User: The target is the serine/threonine-protein kinase RsbT from Candidatus Cloacimonadota.

Target sequence: MLDYAVAESEMAEYWYIRPGYEKAVQKHFENQQEPEVSLESLIREKDFNEAGKGSAEVKNVLKRLGVNPEILRRIAVAAYEAEINVAAHSLGGAMLSHIYPDRIHMIFMDNGPGIADIEQAMMPGFSTADEMVRELGFGAGLGLPNIKKNTDALHIVSESGDSTMLEFLVFFNKNGQ

Starting binder: MRLRALFRLLIKLLEFPGDDEIAEEAEEEILELIKNSSDKRRSFFRRALRRVLRVYRNKRRRR

In silico complex, binder last:
Amino acid sequence: MLDYAVAESEMAEYWYIRPGYEKAVQKHFENQQEPEVSLESLIREKDFNEAGKGSAEVKNVLKRLGVNPEILRRIAVAAYEAEINVAAHSLGGAMLSHIYPDRIHMIFMDNGPGIADIEQAMMPGFSTADEMVRELGFGAGLGLPNIKKNTDALHIVSESGDSTMLEFLVFFNKNGQ
Amino acid sequence: MRLRALFRLLIKLLEFPGDDEIAEEAEEEILELIKNSSDKRRSFFRRALRRVLRVYRNKRRRR
Repeated sequence: MLDYAVAESEMAEYWYIRPGYEKAVQKHFENQQEPEVSLESLIREKDFNEAGKGSAEVKNVLKRLGVNPEILRRIAVAAYEAEINVAAHSLGGAMLSHIYPDRIHMIFMDNGPGIADIEQAMMPGFSTADEMVRELGFGAGLGLPNIKKNTDALHIVSESGDSTMLEFLVFFNKNGQ
Repeated sequence: MRLRALFRLLIKLLEFPGDDEIAEEAEEEILELIKNSSDKRRSFFRRALRRVLRVYRNKRRRR
């Protein structure tokens, strides 16, 4: 007799860690350090008037904190791509930003429909052919390679037919500060 | 469907930060999801909950 038939193994997981950042990333997730600043934005499905404002708020905060312009640009690109994924390619969701003295951790959660094949979506040039998004002037596909390129760690958890969480880390200094 | 259940409850906390009844009910449901999950899912769900509660506490203080 089977009392539980629902498969818990349907949760797909993808990790990328930039070479040389392994210990810093491990320390981040092992430590319970409180962030200096926490921000959040709700992301409504297909609300193109508001899409991007959450990322702009984060960019403005980091700029006032004096984050190096090149690092700030990387964060802005990655955050915008992830925010647009939630607005344009999902049923909406939320973004959280935790700012520490030496890094930012951003988390994006959506209400569906998940990513069928994360490895395939990570391939350069791959697109799921979102015609409406292209007609509105947004980029093709999910932008995952661009997010990966601009972050020091990227973690995606998804269940196809369900939802996706995408989180990333960007450190403000390469070796300590 | 389990990720969606968790995320909807977490987003609800962010959407209604001043409603203690919604927060208590949502937190209780999230803890039940954690209890009934595998060790891998449980660890992930606890981290997600902690991250949202940090934001939720900050919004209550600013009120």

Model: All structures and outcomes here are computed from models of the binding interface, not measured.

User: The first step changes the binder's R to N at position 41 and R to A at position 54, both in helix 3. The starting binder has no reliable placement, so neither arginine has known contacts. What happens?

Model: Predicted binding is about the same, and the start remains the reference. N41 rests against the target's M11, while A54 finds no consistent partner.

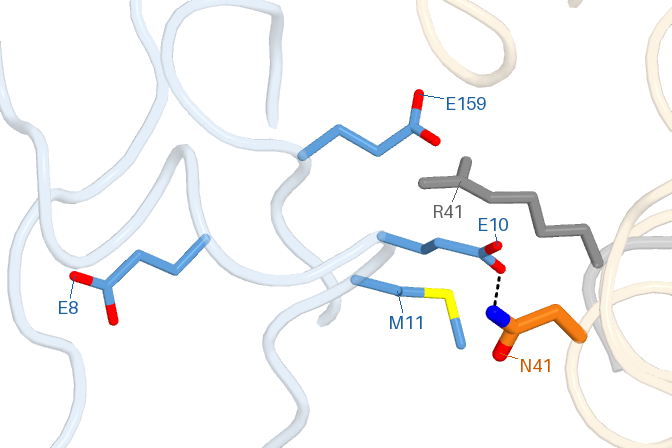
R to N at position 41 near the target's M11 and E159, with the old side chain gray, the new one orange and target residues blue. The close-ups each come from a single predicted structure, whose polar contacts are dashed; the text follows the consensus of the predictions, so the two can differ.

User: What about R to N at position 8, in helix 1, with R to Q at position 63, at the tail?

Model: The calculation is indifferent. The binder's position stays uncertain, so no contacts can be assigned.

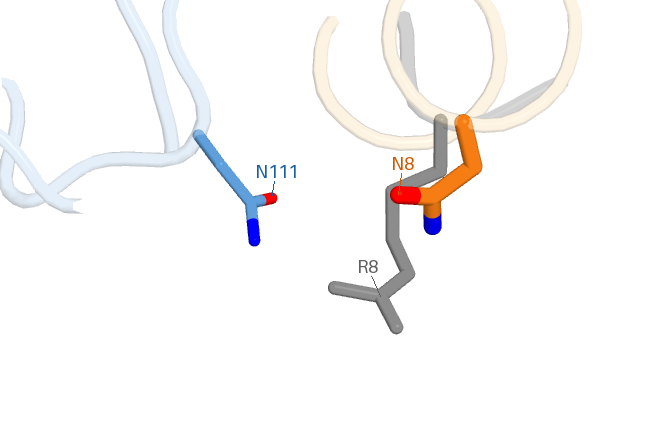
R to N at position 8, with the target's N111.

User: Next come E to Q at position 15 and K to A at position 59, again without known contacts.

Model: The modelled interface is no better or worse. Q15 lies against the target's L42, and A59 makes no lasting contact.

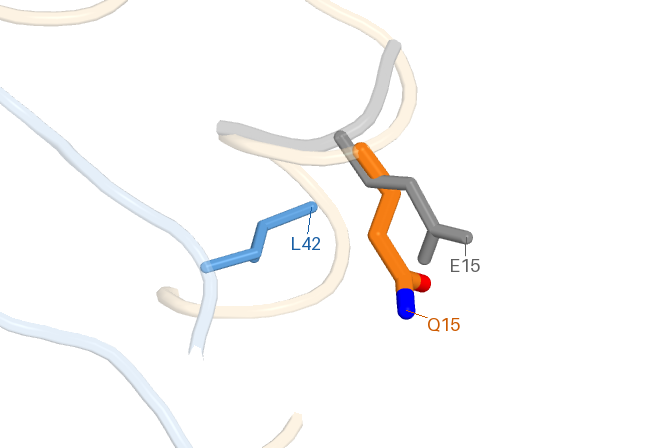
E to Q at position 15, beside the target's L42.

User: And R to N at position 4 with R to Y at position 57?

Model: Predicted binding hardly moves. N4 makes backbone hydrogen bonds with the target's D162 and S163, while Y57 has no regular partner.

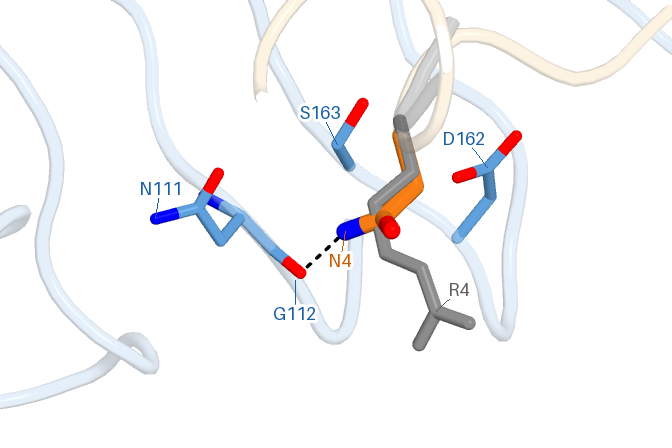
R to N at position 4, with the target's N111, D162 and S163.

User: How do K to V at position 40 and R to H at position 54 fare?

Model: They are neither favored nor disfavored. V40 holds no stable contact. H54 hydrogen-bonds to the target's E34 and S38 and leans on P35 and H98, apparently without adding much.

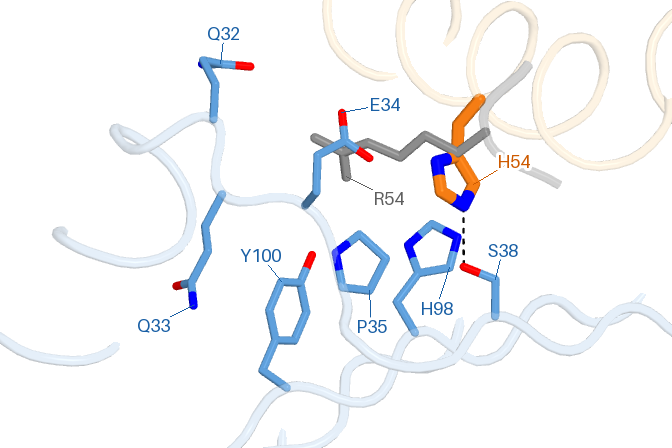
R to H at position 54, among the target's E34, P35, S38 and H98.

User: Suppose we change R to M at position 2, in the opening loop, and R to E at position 50, in helix 3.

Model: The prediction is essentially unchanged, with the binder still not reliably placed. None of the mutations so far is kept.

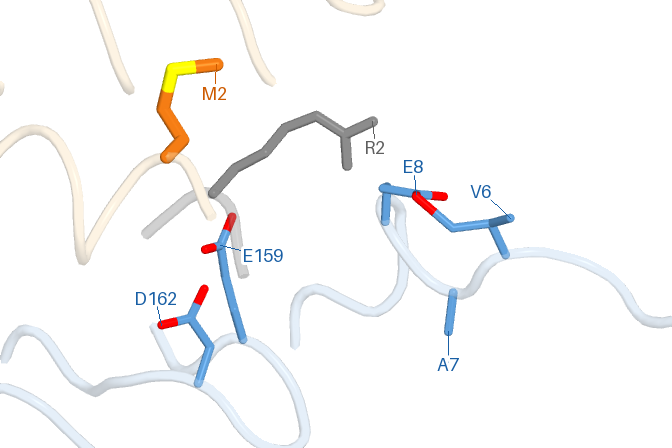
R to M at position 2, with the target's E8, E159 and D162.

User: Now L to M at position 3 and I to F at position 11, both in helix 1 and without established contacts?

Model: Predicted binding is far stronger, and this becomes the reference. M3 nestles among the target's M11, V157, S158, E159, S163 and T164, with a backbone hydrogen bond to E159. F11 covers the target's G93, A94, M109 and N111. A flexible methionine and a broad ring plausibly anchor the helix on these strands and loops, though their contributions cannot be separated.

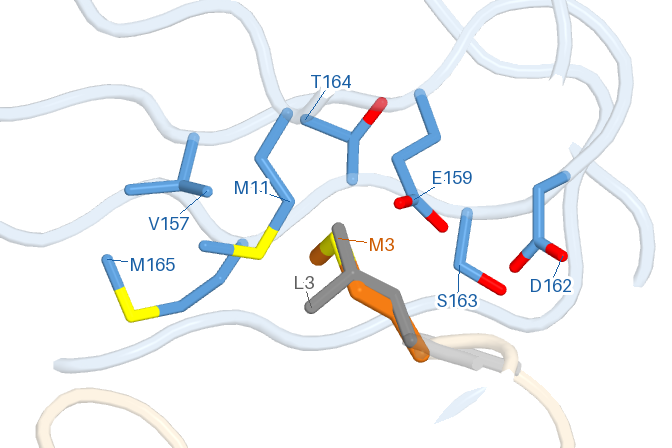
L to M at position 3, surrounded by the target's M11, V157, E159, S163 and T164.

User: Next are K to E at position 40 and R to I at position 51. K40 touches the target's M11, bonds to its backbone and pairs with E13. R51 contacts the target's H105 and I107, with a salt bridge to E167 and a backbone hydrogen bond with H98.

Model: This pair is predicted to weaken binding and is dropped. E40 loses the lysine's contacts, and I51 retains only I107. An acid near the target's E13 may be unwelcome, and the lost bond with H98 may also matter.

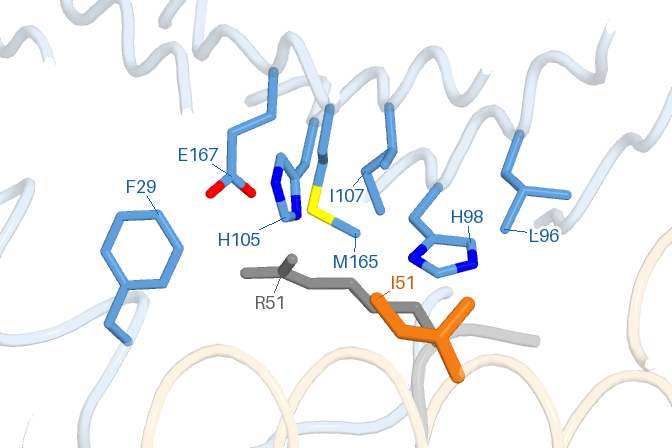
R to I at position 51, near the target's H98, H105, I107 and E167.

User: What of F to P at position 11 and F to V at position 44? F11 covers the target's G93, A94, M109 and N111, and F44 sits on its M11, V157 and M165.

Model: The modelled interface deteriorates sharply, and the binder loses its defined placement. Both phenylalanines stay. Removing the rings probably strips away much hydrophobic contact, and proline may also disrupt helix 1.

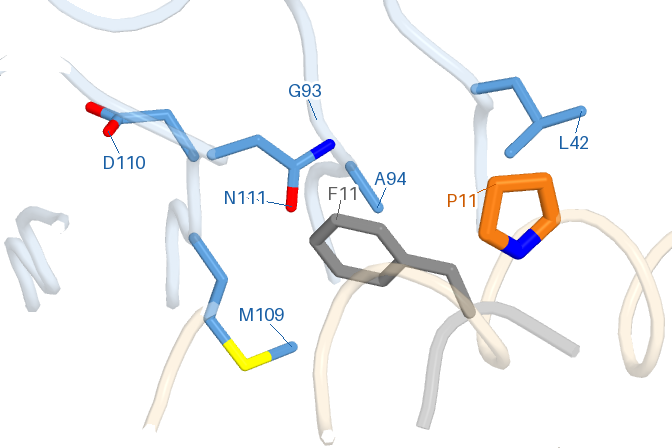
F to P at position 11, with the target's G93, A94, M109 and N111.

User: How about R to N at position 51 alone? The arginine still engages the target's H98, H105, I107 and E167.

Model: The calculation favors it, making it the new reference. N51 keeps the backbone hydrogen bond with H98 and the contact with I107. The binder's R47 now pairs with E167 and touches the target's F29, while R2 gains a backbone hydrogen bond with D162. The shorter polar side chain may leave room for R47 while preserving the bond that isoleucine lacks.

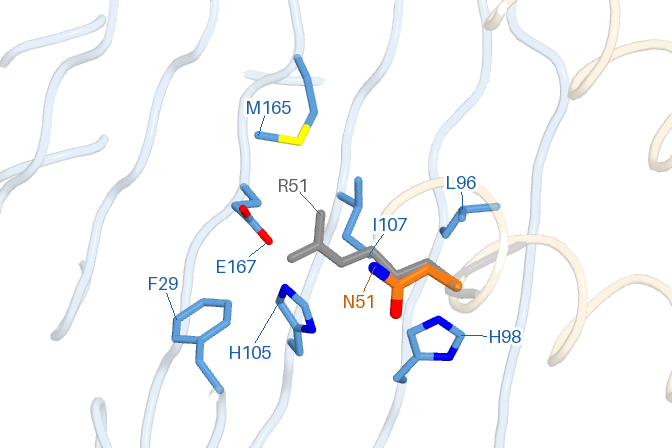
R to N at position 51, near the target's H98, I107 and E167.

User: Take R to K at position 2 and F to Y at position 44. R2 has that bond with the target's D162, and F44 meets its M11, V157 and M165.

Model: Predicted binding is weaker, so neither is adopted. K2 touches D162 without the bond, and Y44 keeps V157 and M165 but loses M11. A hydroxyl may suit this greasy patch poorly, although the pair leaves the cause open.

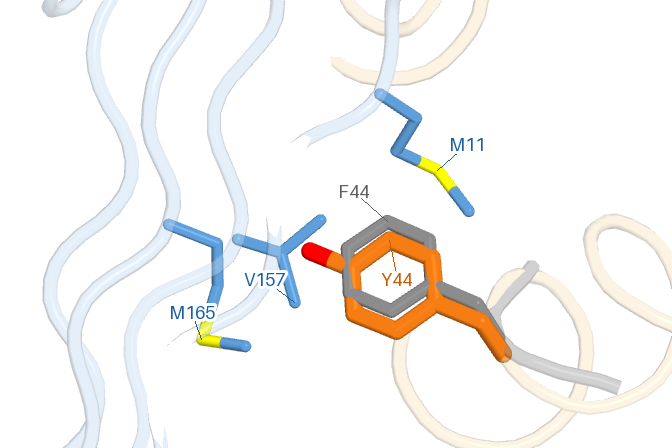
F to Y at position 44, against the target's M11, V157 and M165.

User: And L to V at position 10 with V to L at position 52? L10 only grazes the target's M109, and V52 brushes its L96 and M109.

Model: They are strongly disfavored and set aside. V10 contacts M109, while L52 has no dependable partner. Elsewhere, the binder's E15 leaves the target's L42, and R50 loses its hydrogen bond to Q32. These contacts hardly explain so large a drop; packing between the binder's own helices may be disturbed.

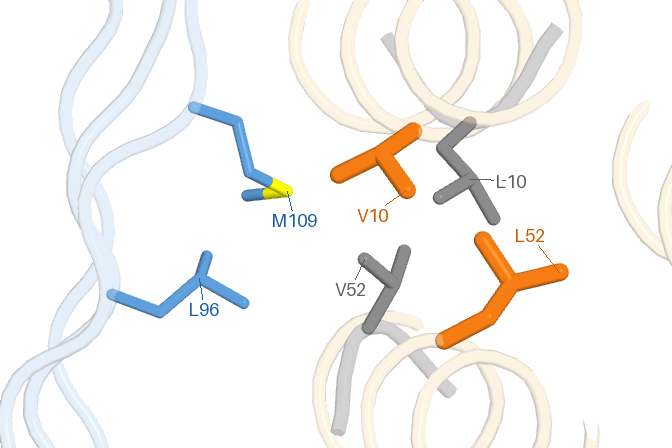
L to V at position 10 and V to L at position 52, with the target's L96 and M109.

User: Consider F to Y at position 7 and R to Q at position 41. F7 lies on the target's M109, S163 and M165; R41 touches its M11 and forms a salt bridge with E159.

Model: The modelled interface deteriorates, and the reference stands. Y7 loses M165, and Q41 keeps M11 but gives up the salt bridge. Either a more polar ring beside the methionines or the missing charge could be responsible.

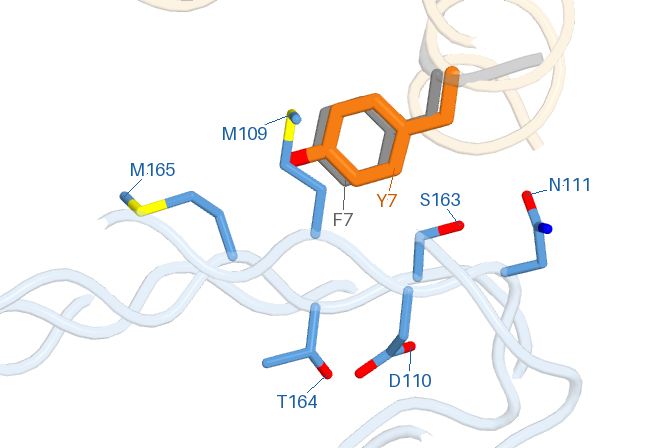
F to Y at position 7, near the target's M109, S163 and M165.

User: What about R to K at position 41 with R to E at position 50? R41 has the same partners, and R50 touches and hydrogen-bonds to the target's Q32.

Model: Predicted binding is stronger, and both enter the reference. K41 preserves the M11 contact and the E159 salt bridge. E50 sits near the target's E34, a like charge, so its own contacts do not explain the gain. The binder's R57 replaces R54 in pairing with E34, and M3 gains contact with the target's M11 and a backbone hydrogen bond with E159. That resettling may be what helps.

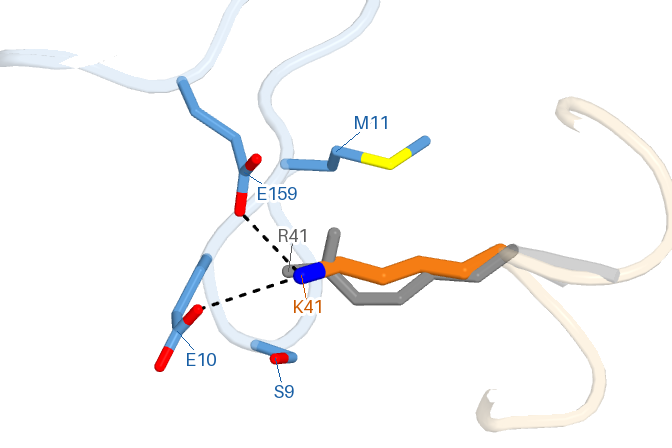
R to K at position 41, beside the target's M11 and E159.

User: Now L to A at position 14 and K to Q at position 41? L14 rests on the target's E40 and L96, and K41 engages its M11 and E159.

Model: These are predicted to weaken binding greatly and are not kept. A14 just skims E40 and no longer reaches L96. Q41 still touches M11, but its salt bridge becomes a hydrogen bond, and the binder's M3 loses its backbone bond with E159. Lost hydrophobic bulk and lost charge probably both contribute.

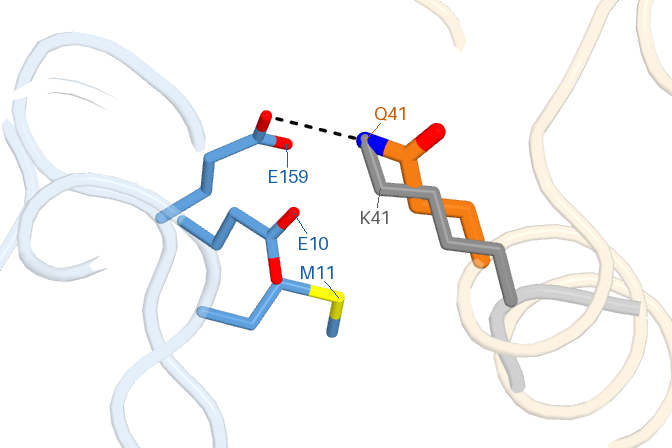
K to Q at position 41, with the target's M11 and E159.

User: And R to K at position 2 with K to R at position 41? R2 touches the target's D162, and K41 still meets its M11 and E159.

Model: Predicted binding stays about level, so the reference holds. K2 makes a backbone hydrogen bond with D162. R41 keeps both partners and bonds to the backbone of the target's S9, while the binder's M3 loses S158 and its bond with E159. Either basic residue seems acceptable at these positions.

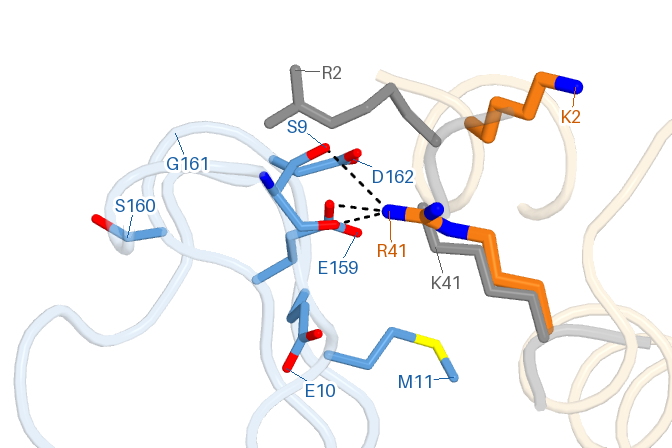
K to R at position 41 and R to K at position 2, with the target's S9, M11, E159 and D162.

User: Which design is best overall, and what does this target want?

Model: The best carries M3, F11, K41, E50 and N51. Its modelled interface is confident, and predicted binding is far stronger than at the start.

Final binder: MRMRALFRLLFKLLEFPGDDEIAEEAEEEILELIKNSSDKKRSFFRRALENVLRVYRNKRRRR

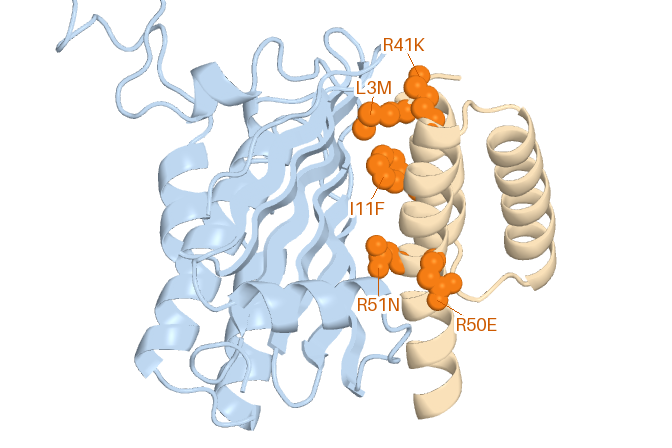
The final complex, with the target pale blue, the binder pale orange and side chains differing from the start as orange spheres.

The predictions favor hydrophobic side chains from helices 1 and 3 laid across the target's strands. The binder's M3 sits by V157 and T164, F7 on M109 and M165, F11 over G93 and A94, L14 on L96, and F44 on the target's M11, V157 and M165.

Around that core, they favor lysine or arginine at position 41, facing the target's E159, and a short polar asparagine at 51, with the binder's R47 pairing with E167. Further salt bridges join the binder's R57 and K59 to the target's E34 and E40, respectively.

They disfavor designs that shrink positions 11, 14 or 44, put tyrosine at 7 or 44, neutralize 41, combine an acid at 40 with isoleucine at 51, or swap the leucine and valine at 10 and 52. These warnings all rest on paired mutations; only the benefit of N51 is seen in isolation.